Reading a Predicted Interface: A Minibinder on a Bacterial HPt Domain

The target is an HPt domain-containing protein from Gammaproteobacteria; the chain used here may be one domain of it. HPt domains typically pass phosphoryl groups along bacterial signalling chains.

Target sequence: MLMVWNRTLTGNDPQIEALCRRYIASLGDKRAALEAAWRGCCADGDRESALRELASLAHRLAGSAGSYGFDELGLQARNVDRLASILLANPASTAGKNLAFEVTGLLDAIDAARQQS

The binder is a 74-residue minibinder. Structures and binding outcomes alike were computed by models, and none was measured.

Starting binder sequence: SELEELIKEFGLDESNVQSLLDFLKNLREDFREQGSSDEDFFESFRRVVKFFGKENGLSPEQVKRLTEVLKKEA

This is the structural model for those sequences.
């Protein structure tokens, strides 16, 4: 019932559906911010700051997406948050080998969530 | 707590109420991120709790009481 309740936020009440549409509309800005942070992680500049920003954005998205019924998006965001955080704590970690793949997956999951509207 | 007492009194599922509370807290952050007023947030807050109450068979008076208690938590 809980998951059904969260998913019905998208379908049955005009005012609740408006809140979901508002969230979906915000995903474009969130995608742009994630992509910009990722570009910073790949650049020669302040990589630690960019990685902190990437982790922060992913963490917030992971916390919100499930509440709006986007469970897959939330899981993808949690994965990016986790890998980015590991790299922040241990710059020599092999977590970086998978981060690009997970970031690509997260951006794709955002695009998929936006298409479901 | 006052919320725990309402959950028992209204026969609500504690996990469903916790999910409602989590949703309302996230909604507040979304509204603040978008620059929306606290007034607009609490209007949406009220409507979400009303929807939850409707789905759980609560009377208008029960919804009012639940809303007041949840405002203290959010």
């Amino acid at each position: 019932m809980l998951m059904v309740w969260n998913r019905t936020l998208t379908g049955n009440d005009p005012q609740i559906e408006a809140l979901c549409r508002r969230y979906i509309a915000s995903l474009g800005d969130k995608r742009a911010a994630l992509e910009a942070a990722w570009r910073g992680c790949c650049a020669d500049g302040d990589r630690e700051s960019a990685l902190r920003e990437l982790a922060s954005l992913a963490h917030r998205l992971a916390g919100s997406a499930g509440s709006y019924g986007f469970d897959e998006l939330g899981l993808q965001a949690r994965n990016v948050d986790r890998l980015a955080s590991i790299l922040l704590a241990n710059p020599a970690s092999t977590a970086g080998k998978n981060l690009a793949f997970e970031v690509t997956g997260l951006l794709d999951a955002i695009d998929a969530a936006r298409q479901q509207s | 707590s006052e919320l725990e007492e309402l959950i028992k009194e209204f026969g609500l599922d504690e996990s469903n109420v916790q999910s409602l509370l989590d949703f309302l807290k996230n909604l507040r952050e979304d509204f603040r991120e978008q620059g929306s007023s606290d007034e607009d947030f609490f209007e949406s807050f009220r409507r979400v709790v009303k929807f939850f109450g409707k789905e759980n068979g609560l009377s208008p008076e029960q919804v009012k009481r639940l809303t007041e208690v949840l405002k203290k938590e959010a």

In the starting model, the binder's helices 2 and 3 lay against a mixed surface of the target. Its greasy part included the target's L2, W5, L9, I16 and L19, and Y68 offered an aromatic ring. Around these sat polar and charged groups: Q15, R22, K30, R60 and S67. Binder F23 packed on the target's L9, S67 and Y68, while binder F51 and F52 both met W5. Each design below was compared with the current lead, meaning the best binder so far, and every swap named is in the binder.

1. The first design was F23H + N26Q, both on helix 2. F23 packed on the target's L9, S67 and Y68; N26 hydrogen-bonded to the G63 backbone and to S67. In terms of binding the target, the pair presumably made the binder inferior to the current lead, which stayed unchanged. The model gave no trustworthy placement for the new side chains. A likely reason is that histidine, smaller and more polar than phenylalanine, suited the greasy part of this pocket less well.

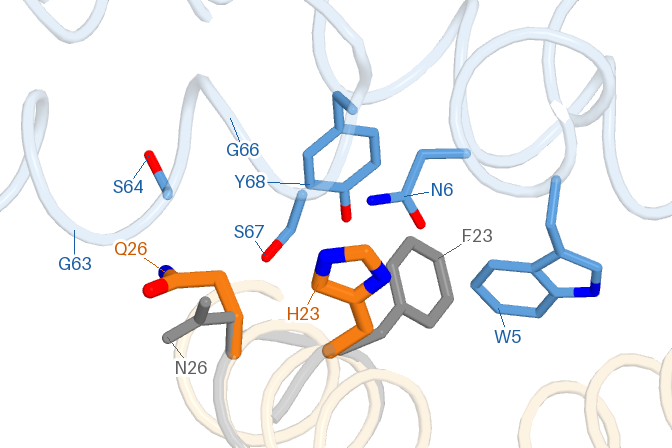
Close-up of F23H + N26Q laid onto the earlier pose, with the old side chains gray, the new ones orange and the target's residues, including G63, S67 and Y68, blue. In every panel, a dashed line is a polar contact in that particular model; the text goes by what most predictions agree on, which may be fewer bonds.

2. The next design was L20A + E33A + S44A + F52H. L20 and F52 packed on the target's W5, S44 packed on L19, and E33 formed salt bridges with K30 and R60. If these swaps are made, the binder is predicted to bind the target better, so all four were carried forward. A20 still met W5 and A44 still met L19, while A33 touched nothing steadily. H52 now packed on the target's V4, W5, R7 and L9. The whole pose shifted: binder L24 gained W5, L27 lost L19, and N26 exchanged G63 and S67 for packing on R60 and a hydrogen bond to its backbone. With so much moving at once, the gain can't be assigned to one swap.

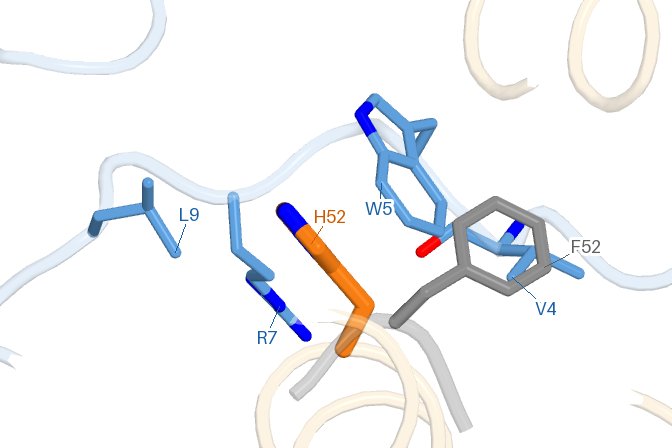
Close-up of F52H, with the old binder laid onto the new pose, beside the target's V4, W5, R7 and L9.

3. This design was F23N + L24E + V48A. In the shifted pose, F23 packed on the target's W5, L9, S64, S67 and Y68, while L24 and V48 both packed on W5. With the current lead as the baseline, the trio was predicted to lower affinity for the target sharply, and the lead was kept. No reliable pose emerged for the new residues. The likely problem is that all three swaps removed greasy surface near W5, two of them putting polar or charged groups in its place.

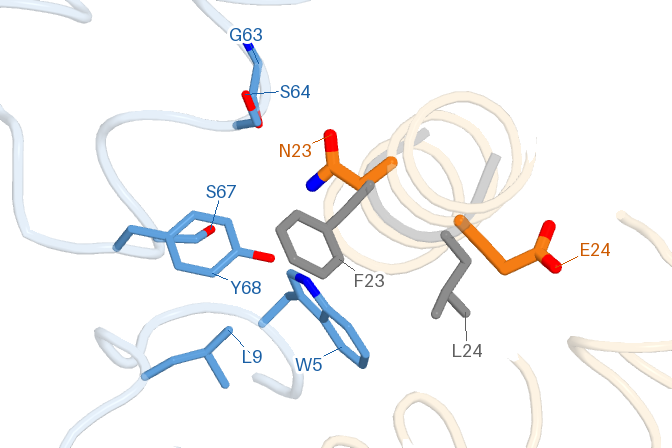
Close-up of F23N + L24E laid onto the earlier pose, near the target's W5, L9, S67 and Y68.

4. Next came F23V + S36Y. F23 held the same five target residues as before, and S36, in a loop, hydrogen-bonded to the target's R22. In terms of binding the target, this pair presumably made the binder far inferior to the current lead, which stood. The model could not place either new side chain with confidence. Valine is greasy but much smaller than phenylalanine and has no ring, so it probably left the pocket underfilled; the contribution of S36Y is unknown.

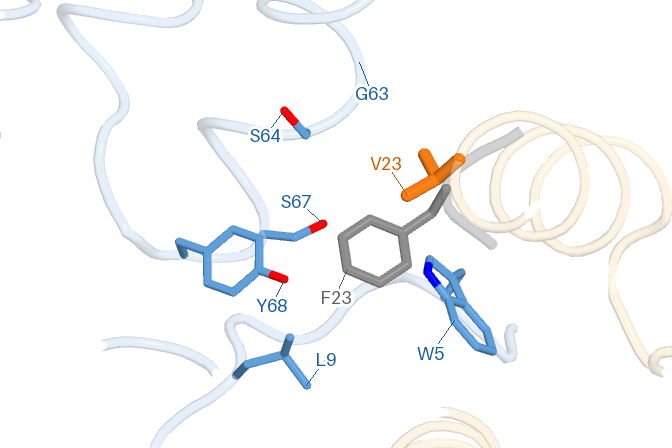
Close-up of F23V laid onto the earlier pose, near the target's W5, L9, S64, S67 and Y68.

5. This design was A20I + F23L + N26H + N56Y. A20 packed on the target's W5, F23 filled its five-residue pocket, and N26 packed on R60 and hydrogen-bonded to its backbone. N56 packed on M3 and V4 and hydrogen-bonded to their backbones. If these swaps are made, the binder is predicted to bind the target much worse, and none was kept. The new contacts could not be read with any confidence. Leucine lacks the aromatic face of phenylalanine, which may have mattered beside W5 and Y68, but four swaps together hide the main cause.

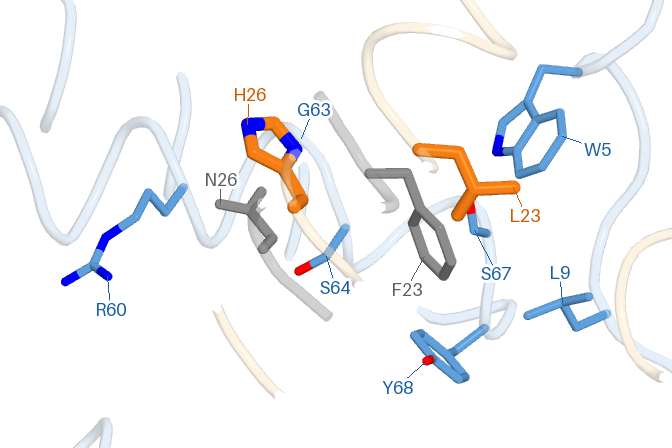
Close-up of F23L + N26H laid onto the earlier pose, near the target's W5, R60, S67 and Y68.

6. Here the design was L12S + F23G + F51Y. L12 packed on the target's L2 and V4, F23 on its usual pocket, and F51 on L9, T10 and I16. With the current lead as the baseline, these swaps were predicted to lower affinity for the target by a large margin, leaving the lead in place. The model offered no dependable view of the altered interface. Glycine has no side chain to fill the space F23 occupied, a plausible contributor, though the other two swaps were not separated from it.

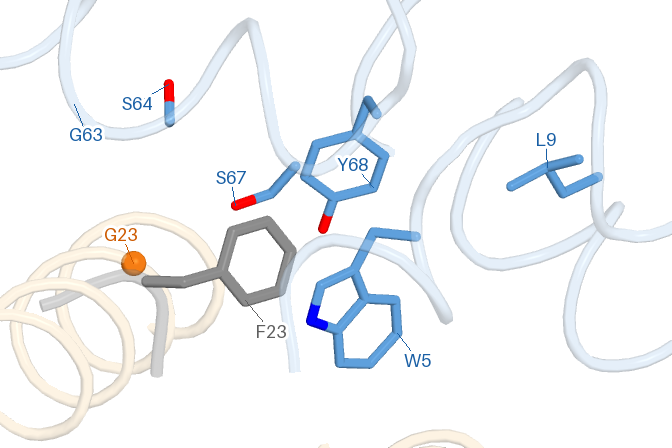
Close-up of F23G near the target's W5, L9, S64, S67 and Y68.

7. This design was E14S + A20Y + F31V + H52Y. E14 had no steady contact. A20 packed on the target's W5, F31 on L19 and R22, and H52 on V4, W5, R7 and L9. In terms of binding the target, the set presumably made the binder far inferior to the current lead, so nothing changed. Where the new side chains would sit remained unclear. One likely factor is bulk: tyrosine is far larger than the alanine that had fitted against W5.

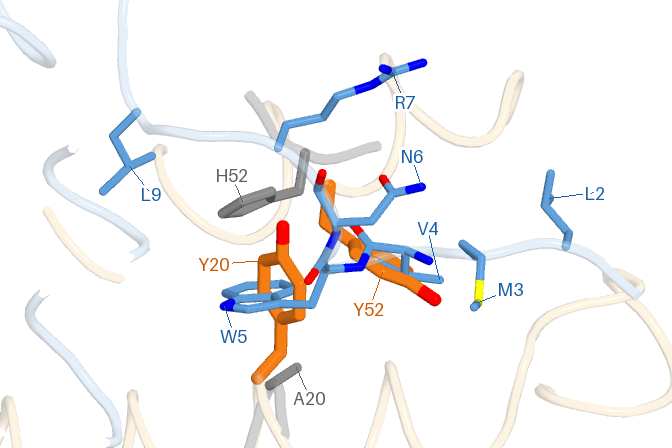
Close-up of A20Y + H52Y laid onto the earlier pose, near the target's V4, W5, R7 and L9.

8. The next design was F10L + L66W, on helices 1 and 4. F10 made only light contact with the target's L2, and L66 only light contact with V4. If this pair is made, the binder is predicted to bind the target much worse, and the current lead survived. The new arrangement was not resolved reliably. Such slight contacts don't explain so large a loss.

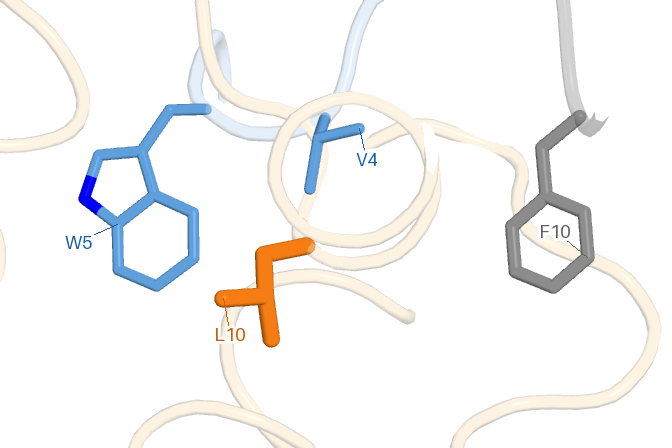
Close-up of F10L laid onto the earlier pose, near the target's V4 and W5.

9. This design was D13E + N26H + R47P + A74V. D13 packed on the target's M1 and M3 and shared a backbone-to-backbone hydrogen bond with L2. N26 engaged R60 and its backbone, R47 packed on Q15, and A74 touched nothing steadily. With the current lead as the baseline, the group was predicted to lower affinity for the target, and the lead stayed. No firm new contacts could be assigned. Proline tends to disrupt helices, so R47P within helix 3 is one plausible contributor.

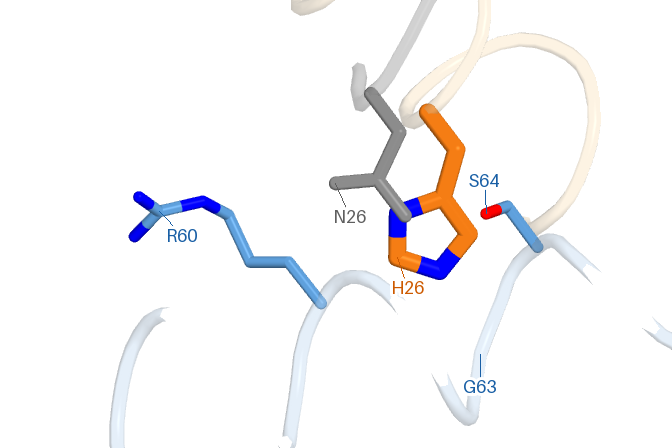
Close-up of N26H near the target's R60, G63 and S64.

10. Next was E14T + L58M. E14 had no steady target contact, while L58, in a loop, packed on the target's L2. In terms of binding the target, this pair presumably made the binder far inferior to the current lead, which was retained. The model did not settle on a credible interface. Leucine and methionine are both greasy, and E14 was not in contact, so the contacts leave the size of the loss unexplained.

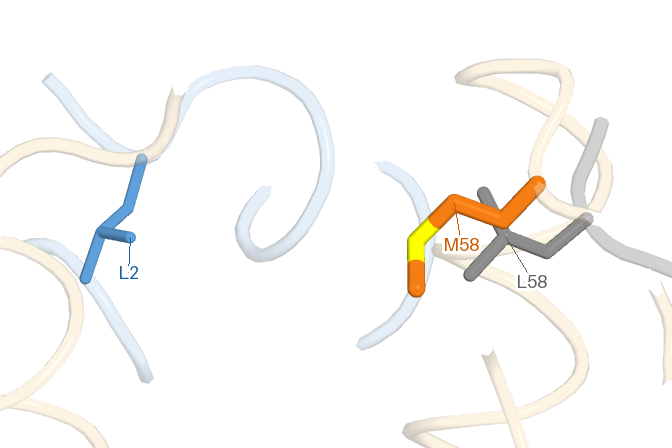
Close-up of L58M near the target's L2.

11. This design was F23W + R47V. F23 packed on the target's W5, L9, S64, S67 and Y68, and R47 packed on Q15. If both swaps are made, the binder is predicted to bind the target better, and both joined the lead. W23 kept W5, L9, S67 and Y68 and added a hydrogen bond to S67. V47 kept Q15 and gained I16, while binder E43 gained a hydrogen bond to Q15; H52 lost L9. Tryptophan's broad ring, with one polar group, probably suited this mixed pocket, though R47V may share the credit.

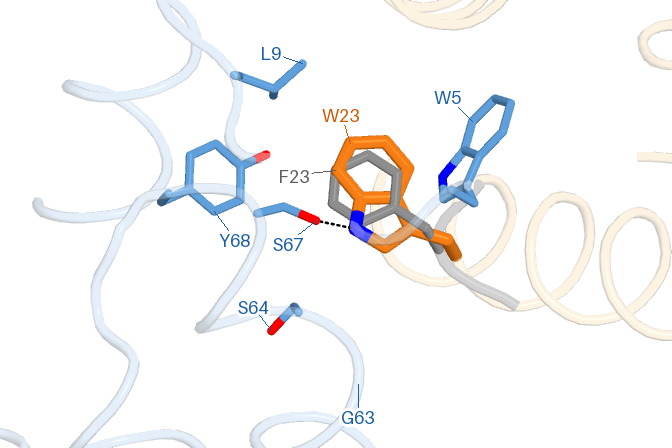
Close-up of F23W near the target's W5, L9, S64, S67 and Y68.

12. Here the design was W23L + A44F + F51Y. W23 packed on the target's W5, L9, S67 and Y68 and hydrogen-bonded to S67. A44 lightly touched L19, and F51 packed on T8 and L9. With the current lead as the baseline, the trio was predicted to lower affinity for the target greatly, and it was dropped. The model gave no clear replacement contacts. Leucine has neither tryptophan's ring nor its ability to hydrogen-bond, a likely part of the loss.

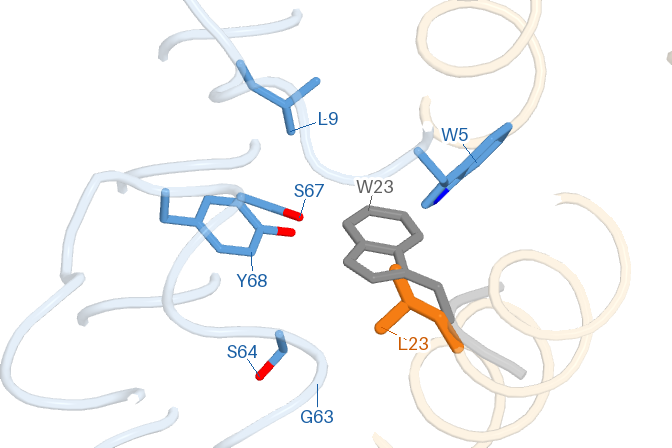
Close-up of W23L laid onto the earlier pose, near the target's W5, L9, S67 and Y68.

13. This design was L12M + N26D + E29W. L12 lightly touched the target's L2 and M3, N26 packed on R60, and E29 formed a salt bridge with R60. In terms of binding the target, the set presumably made the binder inferior to the current lead, which held. This time the contacts were readable: M12 packed on M3, D26 hydrogen-bonded to S64, and W29 packed on R60. Elsewhere, V48 gained L9, F51 gained T10, H52 gained a hydrogen bond to the W5 backbone, and N16 lost M3. Losing the E29 charge pairing with R60 may have outweighed these gains.

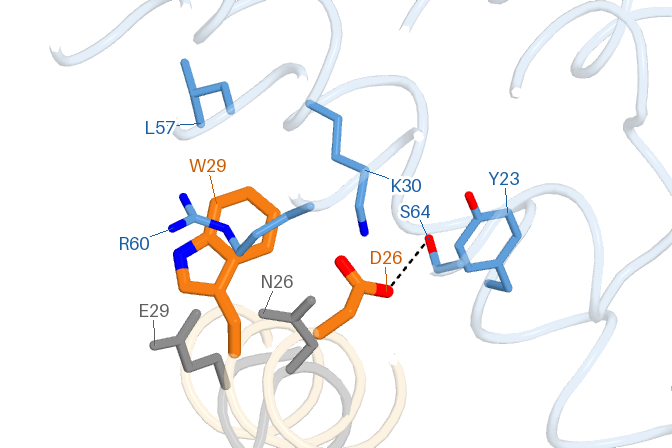
Close-up of N26D + E29W near the target's Y23, K30, R60 and S64.

14. Next came E55R + N56A on helix 3. E55 packed on the target's R7 and formed a salt bridge with it; N56 packed on M3 and hydrogen-bonded to the V4 backbone. If this pair is made, the binder is predicted to bind the target worse, and the lead was unchanged. R55 placed positive charge close to positive R7, and A56 had no steady contact. W23 gained S64, but H52 lost R7. Repulsion in place of attraction at R7 is a likely contributor, alongside the lost N56 contacts.

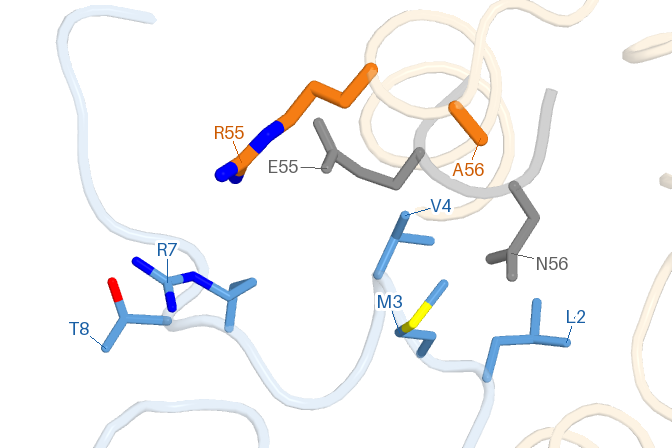
Close-up of E55R + N56A near the target's M3, V4 and R7.

15. This design was F10Y + N16V + F31L + H52N. F10 lightly touched the target's M1. N16 packed on M3 and hydrogen-bonded to its backbone, F31 packed on L19 and R22, and H52 packed on W5 and R7. With the current lead as the baseline, the four were predicted to lower affinity for the target severely, and none was adopted. Their new positions could not be trusted. Valine's side chain cannot form the hydrogen bond that N16 made, one possible reason among several.

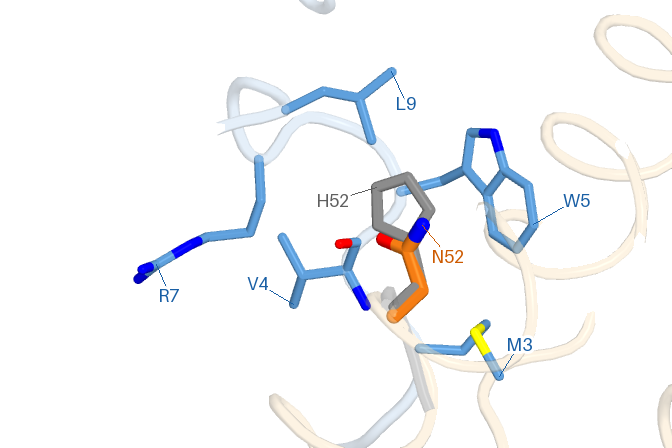
Close-up of H52N laid onto the earlier pose, near the target's V4, W5, R7 and L9.

16. Here the design was A20L + D30L + A33E, all on helix 2. A20 packed on the target's W5, D30 formed a salt bridge with K30, and A33 had no steady contact. In terms of binding the target, the trio presumably made the binder far superior to the current lead, and all three were carried forward. L30 packed on the target's R22 and Y23, E33 took over the salt bridge with K30, and L20 made no steady contact. The pose shifted too: W23 gained M3 but lost L9, N26 gained packing on S64 and a hydrogen bond to S67, and N16 lost M3. Plausibly, the new arrangement kept the charge pair while adding greasy contact, but no single swap was isolated.

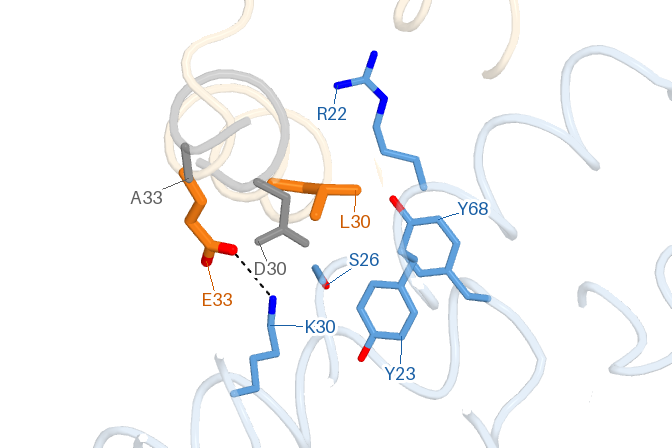
Close-up of D30L + A33E near the target's R22, Y23 and K30.

17. This design was N26A + T67I. N26 packed on the target's S64 and hydrogen-bonded to S67; the binder's T67, on helix 4, touched nothing steadily. If both swaps are made, the binder is predicted to bind the target much worse, so the lead remained. A26 still packed on S64 but lost the hydrogen bond to S67, which alanine's side chain cannot form. I67 made no steady contact, and binder Q34 lost its hydrogen bond to the R22 backbone. The lost polar contacts probably contributed, though T67I was not tested apart.

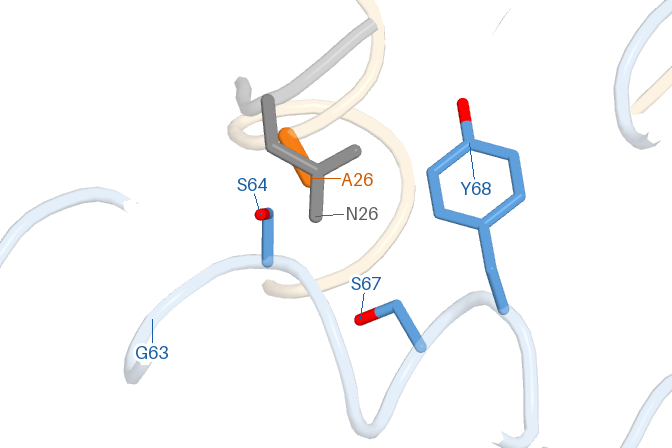
Close-up of N26A near the target's G63, S64, S67 and Y68.

18. The next design was L27I + F31E + V47W + H52F. L27 packed on the target's L19, F31 on L19 and R22, V47 on Q15 and I16, and H52 on M3. With the current lead as the baseline, the four were predicted to lower affinity for the target drastically, and the lead was kept. The model showed no convincing new interface. F31E put a charged group where a greasy ring had met L19, a plausible source of trouble, but the combination conceals each swap's share.

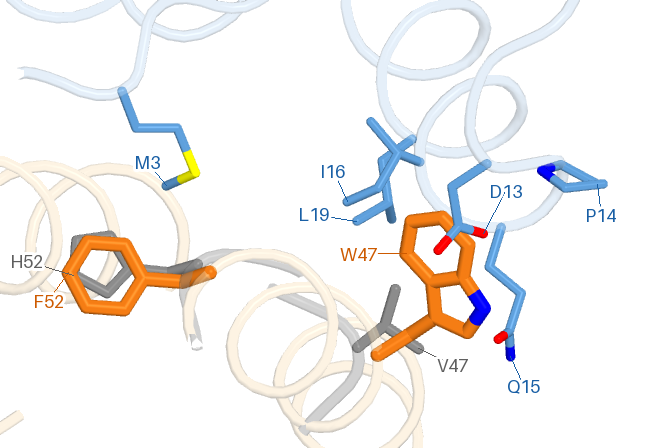
Close-up of V47W + H52F laid onto the earlier pose, near the target's M3, Q15, I16 and L19.

The overall best was the binder from design 16, predicted to bind far better than the starting one, with a confidently modelled interface.

Best binder sequence: SELEELIKEFGLDESNVQSLLDWLKNLRELFREQGSSDEDFFEAFRVVVKFHGKENGLSPEQVKRLTEVLKKEA

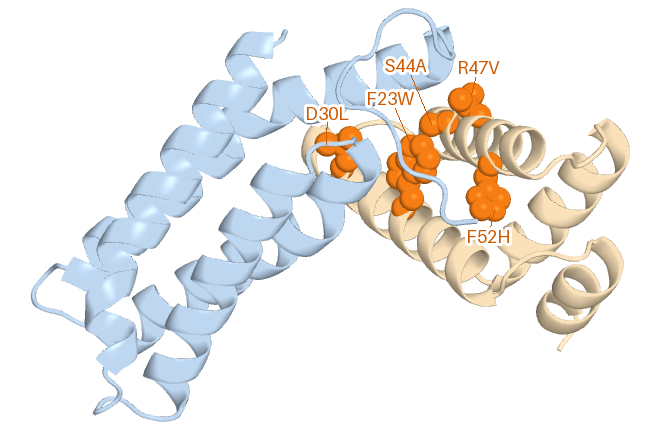
The whole complex, with the target pale blue, the binder pale orange, and the side chains that differ from the start shown as orange spheres.

What does this target want from a binder? The predictions favor a broad aromatic at position 23, set against the target's M3, I16, S67 and Y68. Phenylalanine served there and tryptophan was in a better design, whereas every design with histidine, asparagine, valine, leucine or glycine at 23 fell behind. Position 26 favors asparagine, which can pack on S64 and hydrogen-bond to S67; designs with glutamine, histidine, aspartate or alanine there all did worse.

Along the rest of helix 2, the predictions favor greasy L27 and F31 against the target's L19, with F31 and L30 also lying on R22. A negative charge at 33 can pair with the target's K30, while Q34 and S36 offer polar contacts to R22. On helix 3, small A44 beside L19, modest V47 against Q15 and I16, F51 on M3, W5 and I16, and H52 on M3 form the best modelled arrangement. Designs altering F31, F51 or H52 from the lead all lost ground, but always in company with other swaps, so those preferences are tentative.

The predictions advise against shrinking or removing the ring at 23, losing the hydrogen-bonding side chain at 26, and placing positive charge near the target's R7. Position 20 stays open: alanine and leucine each appeared in improved designs, isoleucine and tyrosine in much weaker ones, and L20 itself makes no steady contact in the best model. Finally, some swaps at lightly touching positions, such as F10L + L66W, came with large predicted losses, so a sparse contact list is no assurance that a position is free to change.